Q: The target is a putative pre-16S rRNA nuclease from Chloroflexota.

Target sequence: MRIMGLDLGSRRIGIAIGDSITGFAFPSDVIFRKDEKADISAILSQIKKNQIGQLVIGMPISMNGKKGQQAEATLQFIDLLKKQSTIDIQTWDERLTTVEANRRLREAGSGKIQKGIEDAVAASILLQAFLDSQRSYAL

Starting nanobody, numbered sequentially: QVQLVESGGGLVQPRGSLRLSCAASGFTFPIIMVSWYRQAPGKEREMVSTISLIFNRTNYSDSVKGRFTISRDNAKNTVYLHMNSLKPEDTAVYYCNAKDFDGYPWGQGTQVTVSS

Co-folded model of the target and the binder:
Amino acid sequence: MRIMGLDLGSRRIGIAIGDSITGFAFPSDVIFRKDEKADISAILSQIKKNQIGQLVIGMPISMNGKKGQQAEATLQFIDLLKKQSTIDIQTWDERLTTVEANRRLREAGSGKIQKGIEDAVAASILLQAFLDSQRSYAL
Amino acid sequence: QVQLVESGGGLVQPRGSLRLSCAASGFTFPIIMVSWYRQAPGKEREMVSTISLIFNRTNYSDSVKGRFTISRDNAKNTVYLHMNSLKPEDTAVYYCNAKDFDGYPWGQGTQVTVSS
Repeated sequence: MRIMGLDLGSRRIGIAIGDSITGFAFPSDVIFRKDEKADISAILSQIKKNQIGQLVIGMPISMNGKKGQQAEATLQFIDLLKKQSTIDIQTWDERLTTVEANRRLREAGSGKIQKGIEDAVAASILLQAFLDSQRSYAL
Repeated sequence: QVQLVESGGGLVQPRGSLRLSCAASGFTFPIIMVSWYRQAPGKEREMVSTISLIFNRTNYSDSVKGRFTISRDNAKNTVYLHMNSLKPEDTAVYYCNAKDFDGYPWGQGTQVTVSS
């Protein structure tokens, strides 16, 4: 069973997939947002196509109060998803993932990066942090 | 289109060593992750080792930890599997699998045979 990570942006949704076999998350896709109904339909299609059993959604936590509106928008999006799916949904702290995504793409030898790839990498960073947290308590 | 070519397989005696290569070409996006899988006759394909190029981390199955090492050469777009202390149970076809943004290409495999 695979886990999907979502990085909910204003114009794009980054998608990552992770599994227990490799132990790693990887960037998978980007949705260019249209409206909430279309966005949710695209996510539900990805869930079915990839046999996803759990969803991890980045929760923007306010560092100075401005991200409180993004957190509310994220919760509303989750509420809409729950009306159409019984999939397990977890939220995860996504602070600083965009800066980290660009750094990691440069380290991987990516010279020219298309718009959208960094969103999928950001989703993989948050999903990887979630995967790591599920294993560390067993040490 | 992304193509992966494995090489370096062959016949080797127990406790011997081999280096497998997975060379990538034809990609339009950075390769994000490379895994080595193996399939012995009558068994399912199993993961051997993975290198995440985004996170610069490696992972190994328990059966090969301490004996195999995965590494990369960015200038050659090649990932290696260094196999040491080989055992007859390591006999299999070894496949590399890459994740780029467009798909999950597989190589055609290279045979490793450890004589018993």

A: Every structure and binding outcome here comes from a computed prediction of the interface, not from a measurement.

Q: What does Lys99Arg, in the binder's CDR3, do?

A: The mutant is predicted to bind more weakly. Lys99 rests against target Phe26, whereas with arginine the binder cannot be placed reliably. Both side chains are positive, so charge alone seems insufficient here. The starting sequence remains the working design.

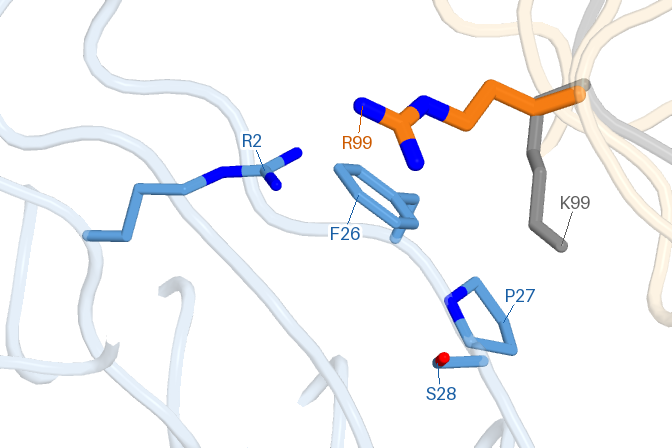
Lys99Arg near target Arg2, Phe26, Pro27 and Ser28, with the old side chain gray, the new one orange and target residues blue. Each close-up shows one of several predicted models, with close polar atoms joined by dashes; some don't hold up in repeat predictions, and the text doesn't count them.

Q: And Arg57Asn, in CDR2?

A: Predicted binding is weaker, so Arg57 stays. It lies against target Phe24 and forms a salt bridge with target Asp132. The mutant's placement is uncertain, but a short, neutral asparagine cannot make that charge pair, which may explain the loss.

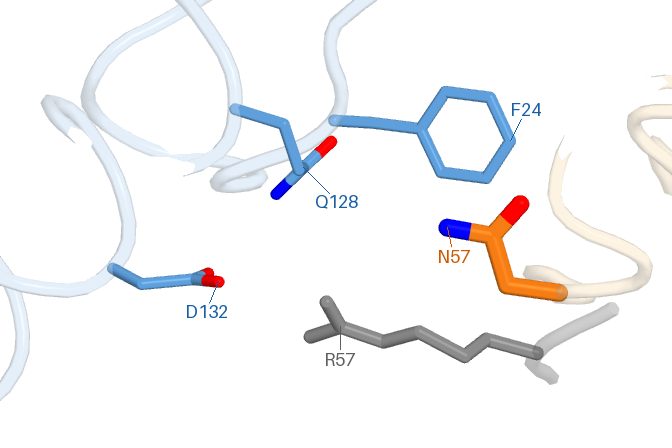
Arg57Asn beside target Phe24, Gln128 and Asp132.

Q: How does Lys99Leu fare?

A: It is predicted to bind far more weakly and is dropped. Leucine could in principle cover target Phe26 as lysine does, yet no dependable bound arrangement emerges. Taken with the arginine result, this suggests that lysine's slender shape and charged tip may both matter.

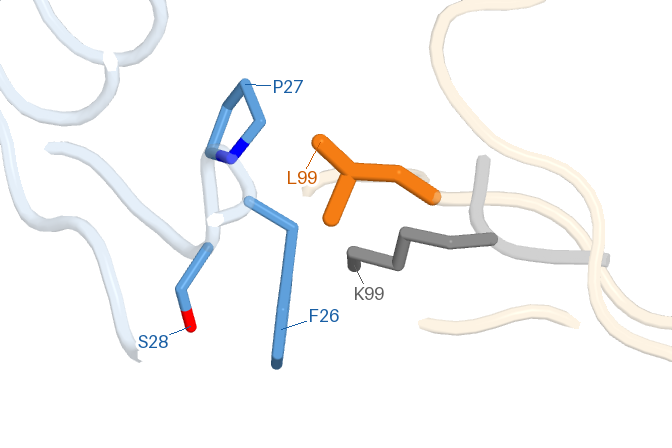
Lys99Leu with target Phe26, Pro27 and Ser28.

Q: What about Ser52Ala, in CDR2?

A: This mutant has weaker predicted binding and is set aside. Ser52 touches target Phe24, while the alanine version gives no trustworthy complex to compare. The edit removes only a hydroxyl, so that group may support the local fit or the loop's shape.

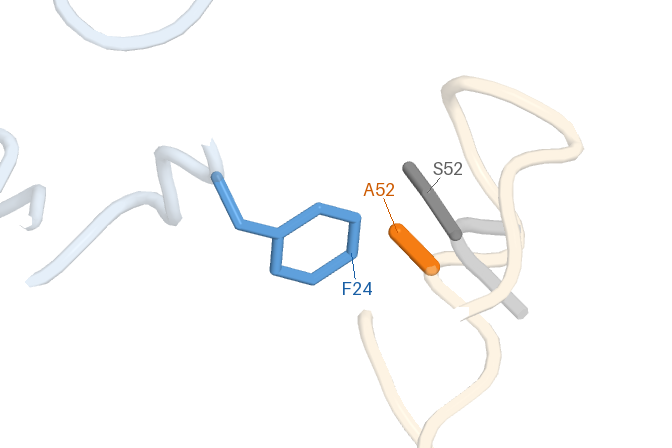
Ser52Ala next to target Phe24.

Q: What happens with Met33Leu, in CDR1?

A: Predicted binding is stronger, and this becomes the working design. Like methionine, leucine sits against target Phe24 and Phe26, and binder Phe101 gains a contact with target Pro27. A branched, less flexible hydrophobic side chain may fit the aromatic pair more neatly.

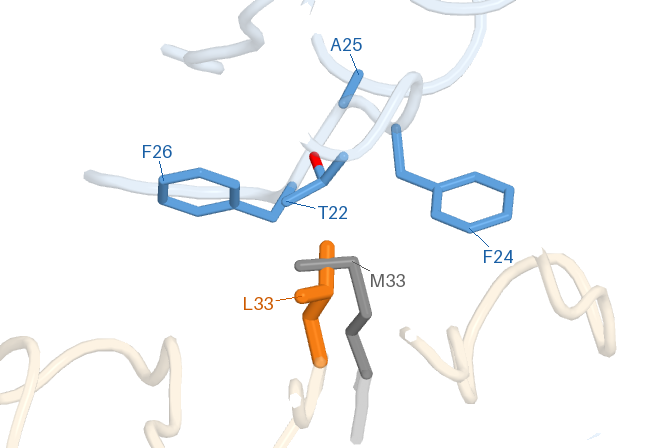
Met33Leu among target Thr22, Phe24, Ala25 and Phe26.

Q: With Leu33 in place, what does Phe101Val do in CDR3?

A: Predicted binding is about the same, so Phe101 is retained. Its ring spans target Pro27, Ser28, Asp29, Val30 and Ala120. Valine keeps only Pro27 and Ser28 but adds a hydrogen bond between its backbone and that of Pro27, perhaps offsetting the lost packing.

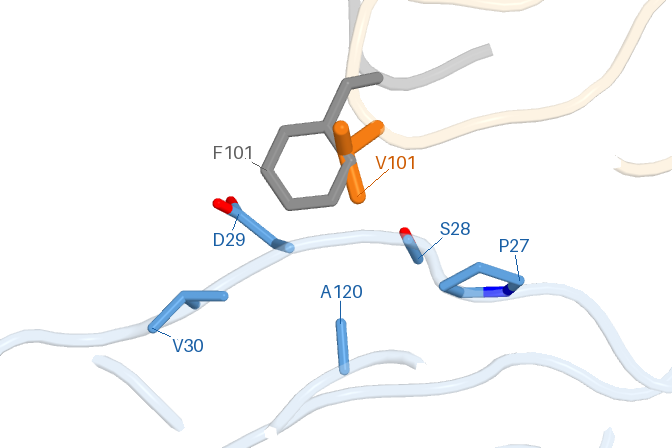
Phe101Val alongside target Pro27, Ser28, Asp29, Val30 and Ala120.

Q: And Leu53Phe, in CDR2?

A: The mutant is predicted to bind more tightly, so Phe53 joins Leu33 in the working design. Leucine only grazes target Ala108, and phenylalanine makes no consistent contact with the target. Binder Phe29 newly meets target Gln114, but the contacts at position 53 do not explain the gain.

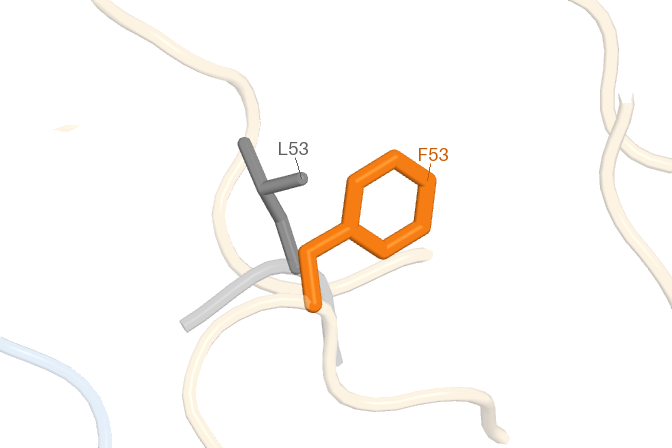
Leu53Phe, with no target residue near enough to be drawn.

Q: What comes of Phe55Trp, in the same loop?

A: Binding is predicted to be weaker, and Phe55 stays. Phenylalanine lies against target Arg104, Ile125 and Gln128, all in helices. Tryptophan keeps these, reaches target Phe24 and Ser124, and hydrogen-bonds to Gln128 and the backbone of target Ala25. The added contacts leave the loss unexplained, though fitting the larger ring may carry a cost.

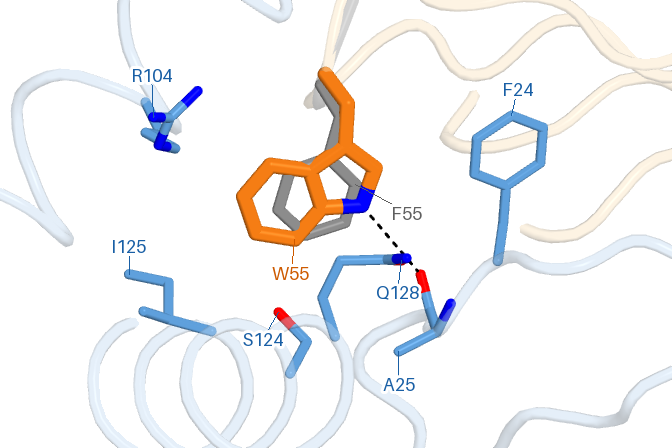
Phe55Trp amid target Phe24, Ala25, Arg104, Ser124, Ile125 and Gln128.

Q: How about Ile32Trp, in CDR1?

A: It is predicted to bind more tightly, and Trp32 enters the working design. Isoleucine touches target Phe26 and Pro27. Tryptophan holds both, extends to target Leu105, Ala108, Ile117 and Val121, and hydrogen-bonds to the Pro27 backbone. Its broad indole ring, which carries a hydrogen-bond donor, seems well suited to this hydrophobic patch between strand and helices.

Nearby contacts shift too. Binder Thr28 gains a backbone-to-backbone hydrogen bond with target Lys112, binder Pro30 trades target Ser110 for Gly111, and binder Phe29 leaves target Ile117.

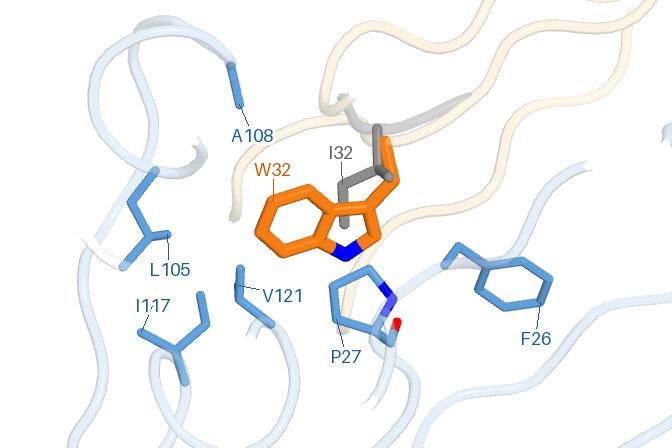
Ile32Trp with target Phe26, Pro27, Leu105, Ala108, Ile117 and Val121.

Q: On that background, what does Pro30Asn do in CDR1?

A: Predicted binding is essentially unchanged, and Pro30 is kept. Proline rests on target Gly111, while asparagine only brushes the loop there. Binder Thr28 loses its hydrogen bond to target Lys112, and binder Lys99 comes near the similarly charged target Arg2, apparently at little net cost.

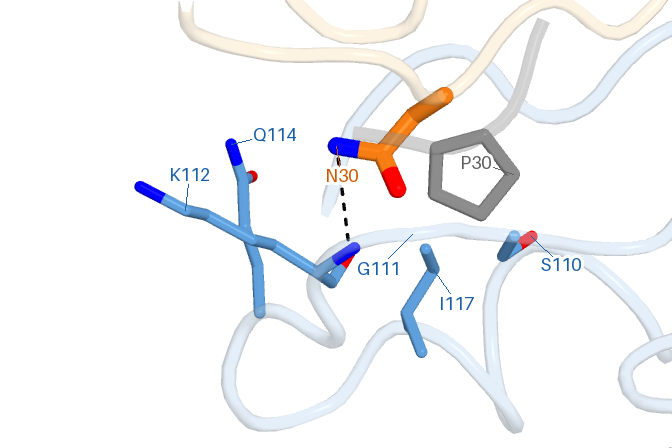
Pro30Asn near target Ser110, Gly111, Lys112, Gln114 and Ile117.

Q: What does Lys99Leu do in the present working design?

A: Predicted binding is again far weaker, so lysine stays. This time leucine does contact target Phe26, as lysine does. In CDR1, Thr28 loses its bond to target Lys112, Phe29 leaves target Gln114, and Pro30 moves from target Gly111 to Ser110. These shifts may not account for so large a drop, but hydrophobic contact with Phe26 appears insufficient by itself.

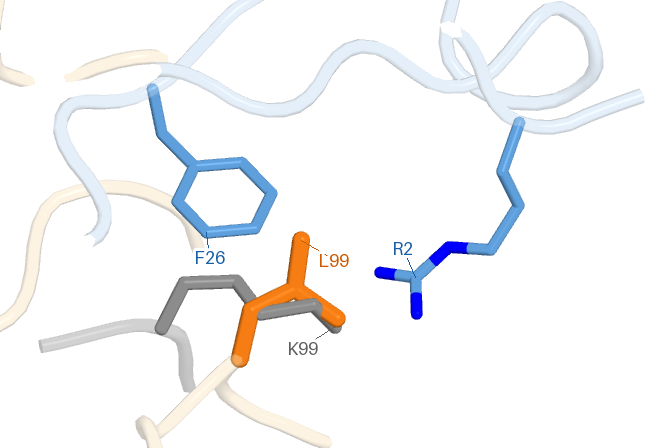
Lys99Leu beside target Arg2 and Phe26.

Q: And Ser52Ile, in CDR2?

A: The mutant is predicted to bind much more weakly and is discarded. Serine fits against target Phe24, but with isoleucine no reliable complex is found. Like alanine, it lacks the hydroxyl, and its branched bulk may also crowd the site.

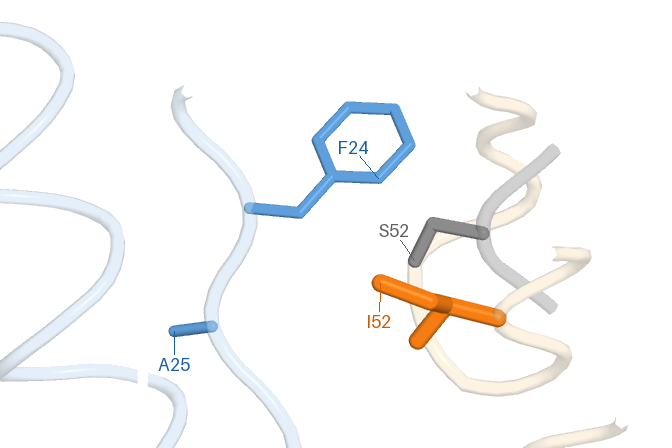
Ser52Ile next to target Phe24 and Ala25.

Q: What is the outcome of Ile54Leu, also in CDR2?

A: There is no clear change in predicted binding, and Ile54 remains. Isoleucine contacts target Pro27, Arg104 and Val121, and its backbone hydrogen-bonds to Arg104. Leucine retains only the packing against Pro27 and Arg104, which may be enough for a hydrophobic residue of this size.

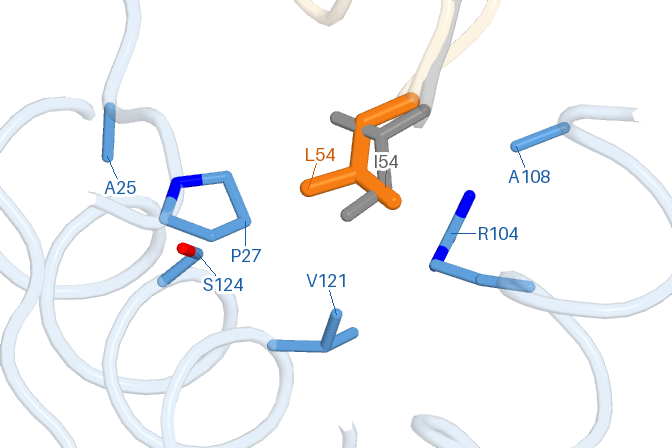
Ile54Leu among target residues including Pro27, Arg104 and Val121.

Q: How does Phe29Leu, in CDR1, turn out?

A: It is predicted to bind about as tightly, so the working design stands. Phenylalanine leans on Lys112 and Gln114 in a target loop, and leucine reaches only Gln114. The aromatic ring appears dispensable.

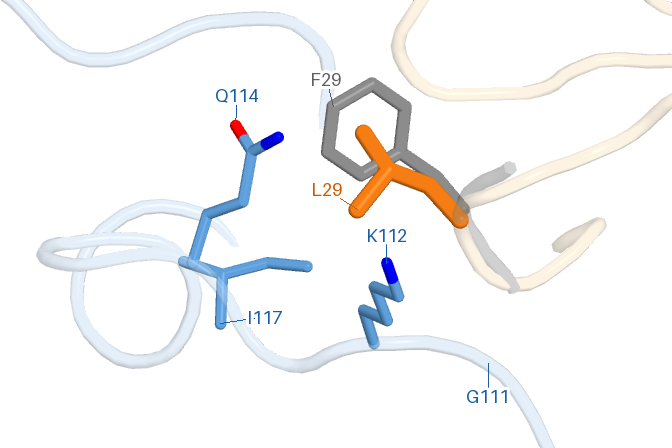
Phe29Leu with target Gly111, Lys112, Gln114 and Ile117.

Q: And Phe29Arg?

A: Predicted binding again holds level, and Phe29 is kept. Arginine replaces the packing against target Lys112 and Gln114 with a hydrogen bond to Gln114. Since aromatic, aliphatic and charged residues fare alike, this position probably demands no particular chemistry.

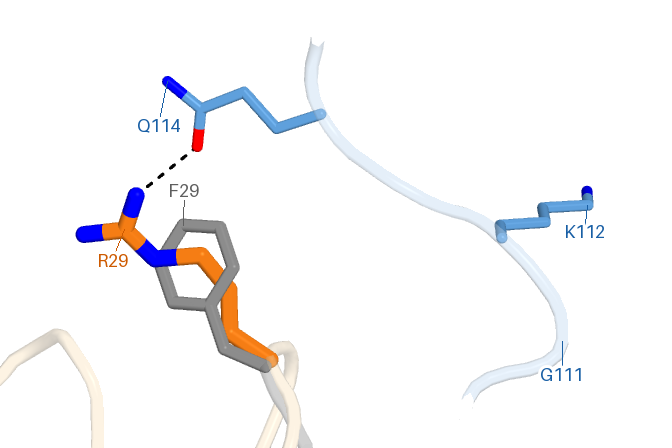
Phe29Arg near target Gly111, Lys112 and Gln114.

Q: What does Ser52Val do?

A: Predicted binding is far weaker, so Ser52 and its contact with target Phe24 stay. The valine mutant cannot be positioned with confidence. Valine, like isoleucine, branches close to the backbone, and both cost more than alanine, suggesting a site that needs small size as well as a hydroxyl.

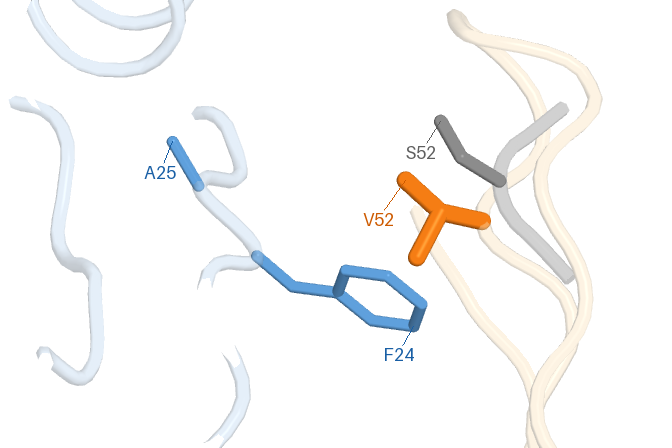
Ser52Val beside target Phe24 and Ala25.

Q: What about Pro30Gln, in CDR1?

A: The mutant's predicted binding is much the same, and the edit is not carried forward. Proline's contact with target Gly111 goes, and glutamine finds no lasting partner. Binder Thr28 loses its bond to target Lys112, and binder Phe29 parts from target Gln114. As with asparagine, contacts with this target loop seem to contribute little.

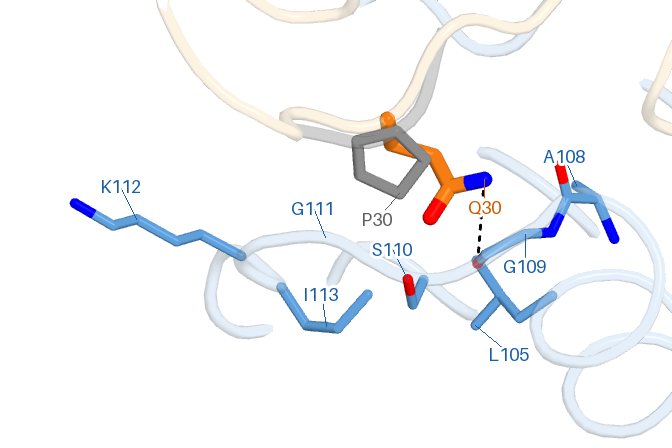
Pro30Gln with target Leu105 and the stretch from Ala108 to Ile113.

Q: Which design is best overall?

A: The working design carrying Ile32Trp/Met33Leu/Leu53Phe. It is predicted to bind far more tightly than the starting nanobody, and its interface is modelled with confidence.

Final sequence: QVQLVESGGGLVQPRGSLRLSCAASGFTFPIWLVSWYRQAPGKEREMVSTISFIFNRTNYSDSVKGRFTISRDNAKNTVYLHMNSLKPEDTAVYYCNAKDFDGYPWGQGTQVTVSS

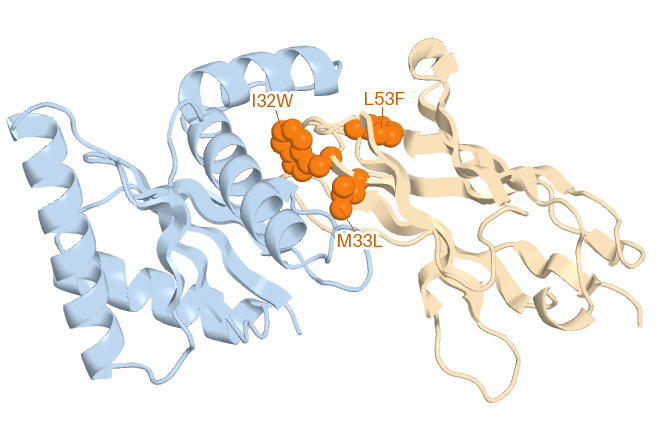
The whole final complex, with the target pale blue, the binder pale orange and the side chains from Ile32Trp/Met33Leu/Leu53Phe as orange spheres.

Q: What does this target want from a binder?

A: The predictions favor hydrophobic cover over target Phe24, Phe26 and Pro27 and the neighboring helices. On the binder, that means tryptophan at 32 to bridge strand and helices, leucine at 33 against the aromatic pair, isoleucine or leucine at 54, and phenylalanine at 55. Phenylalanine is also favored at 53, perhaps for an indirect reason.

Around that core, they favor binder Ser52, small and polar against target Phe24, binder Arg57, long and positive opposite target Asp132, and binder Lys99 over target Phe26. Binder Met47, Thr50, Asn59 and Tyr104 also line the interface, but their preferences are untested. Positions 29, 30 and 101 tolerate the replacements tried.

The changes to avoid are alanine or, especially, a branched side chain at 52, tryptophan at 55, asparagine at 57, and arginine or, especially, leucine at 99. Added contact alone is a poor guide: tryptophan touches more of the target at both 32 and 55, yet predicted binding is stronger only at 32.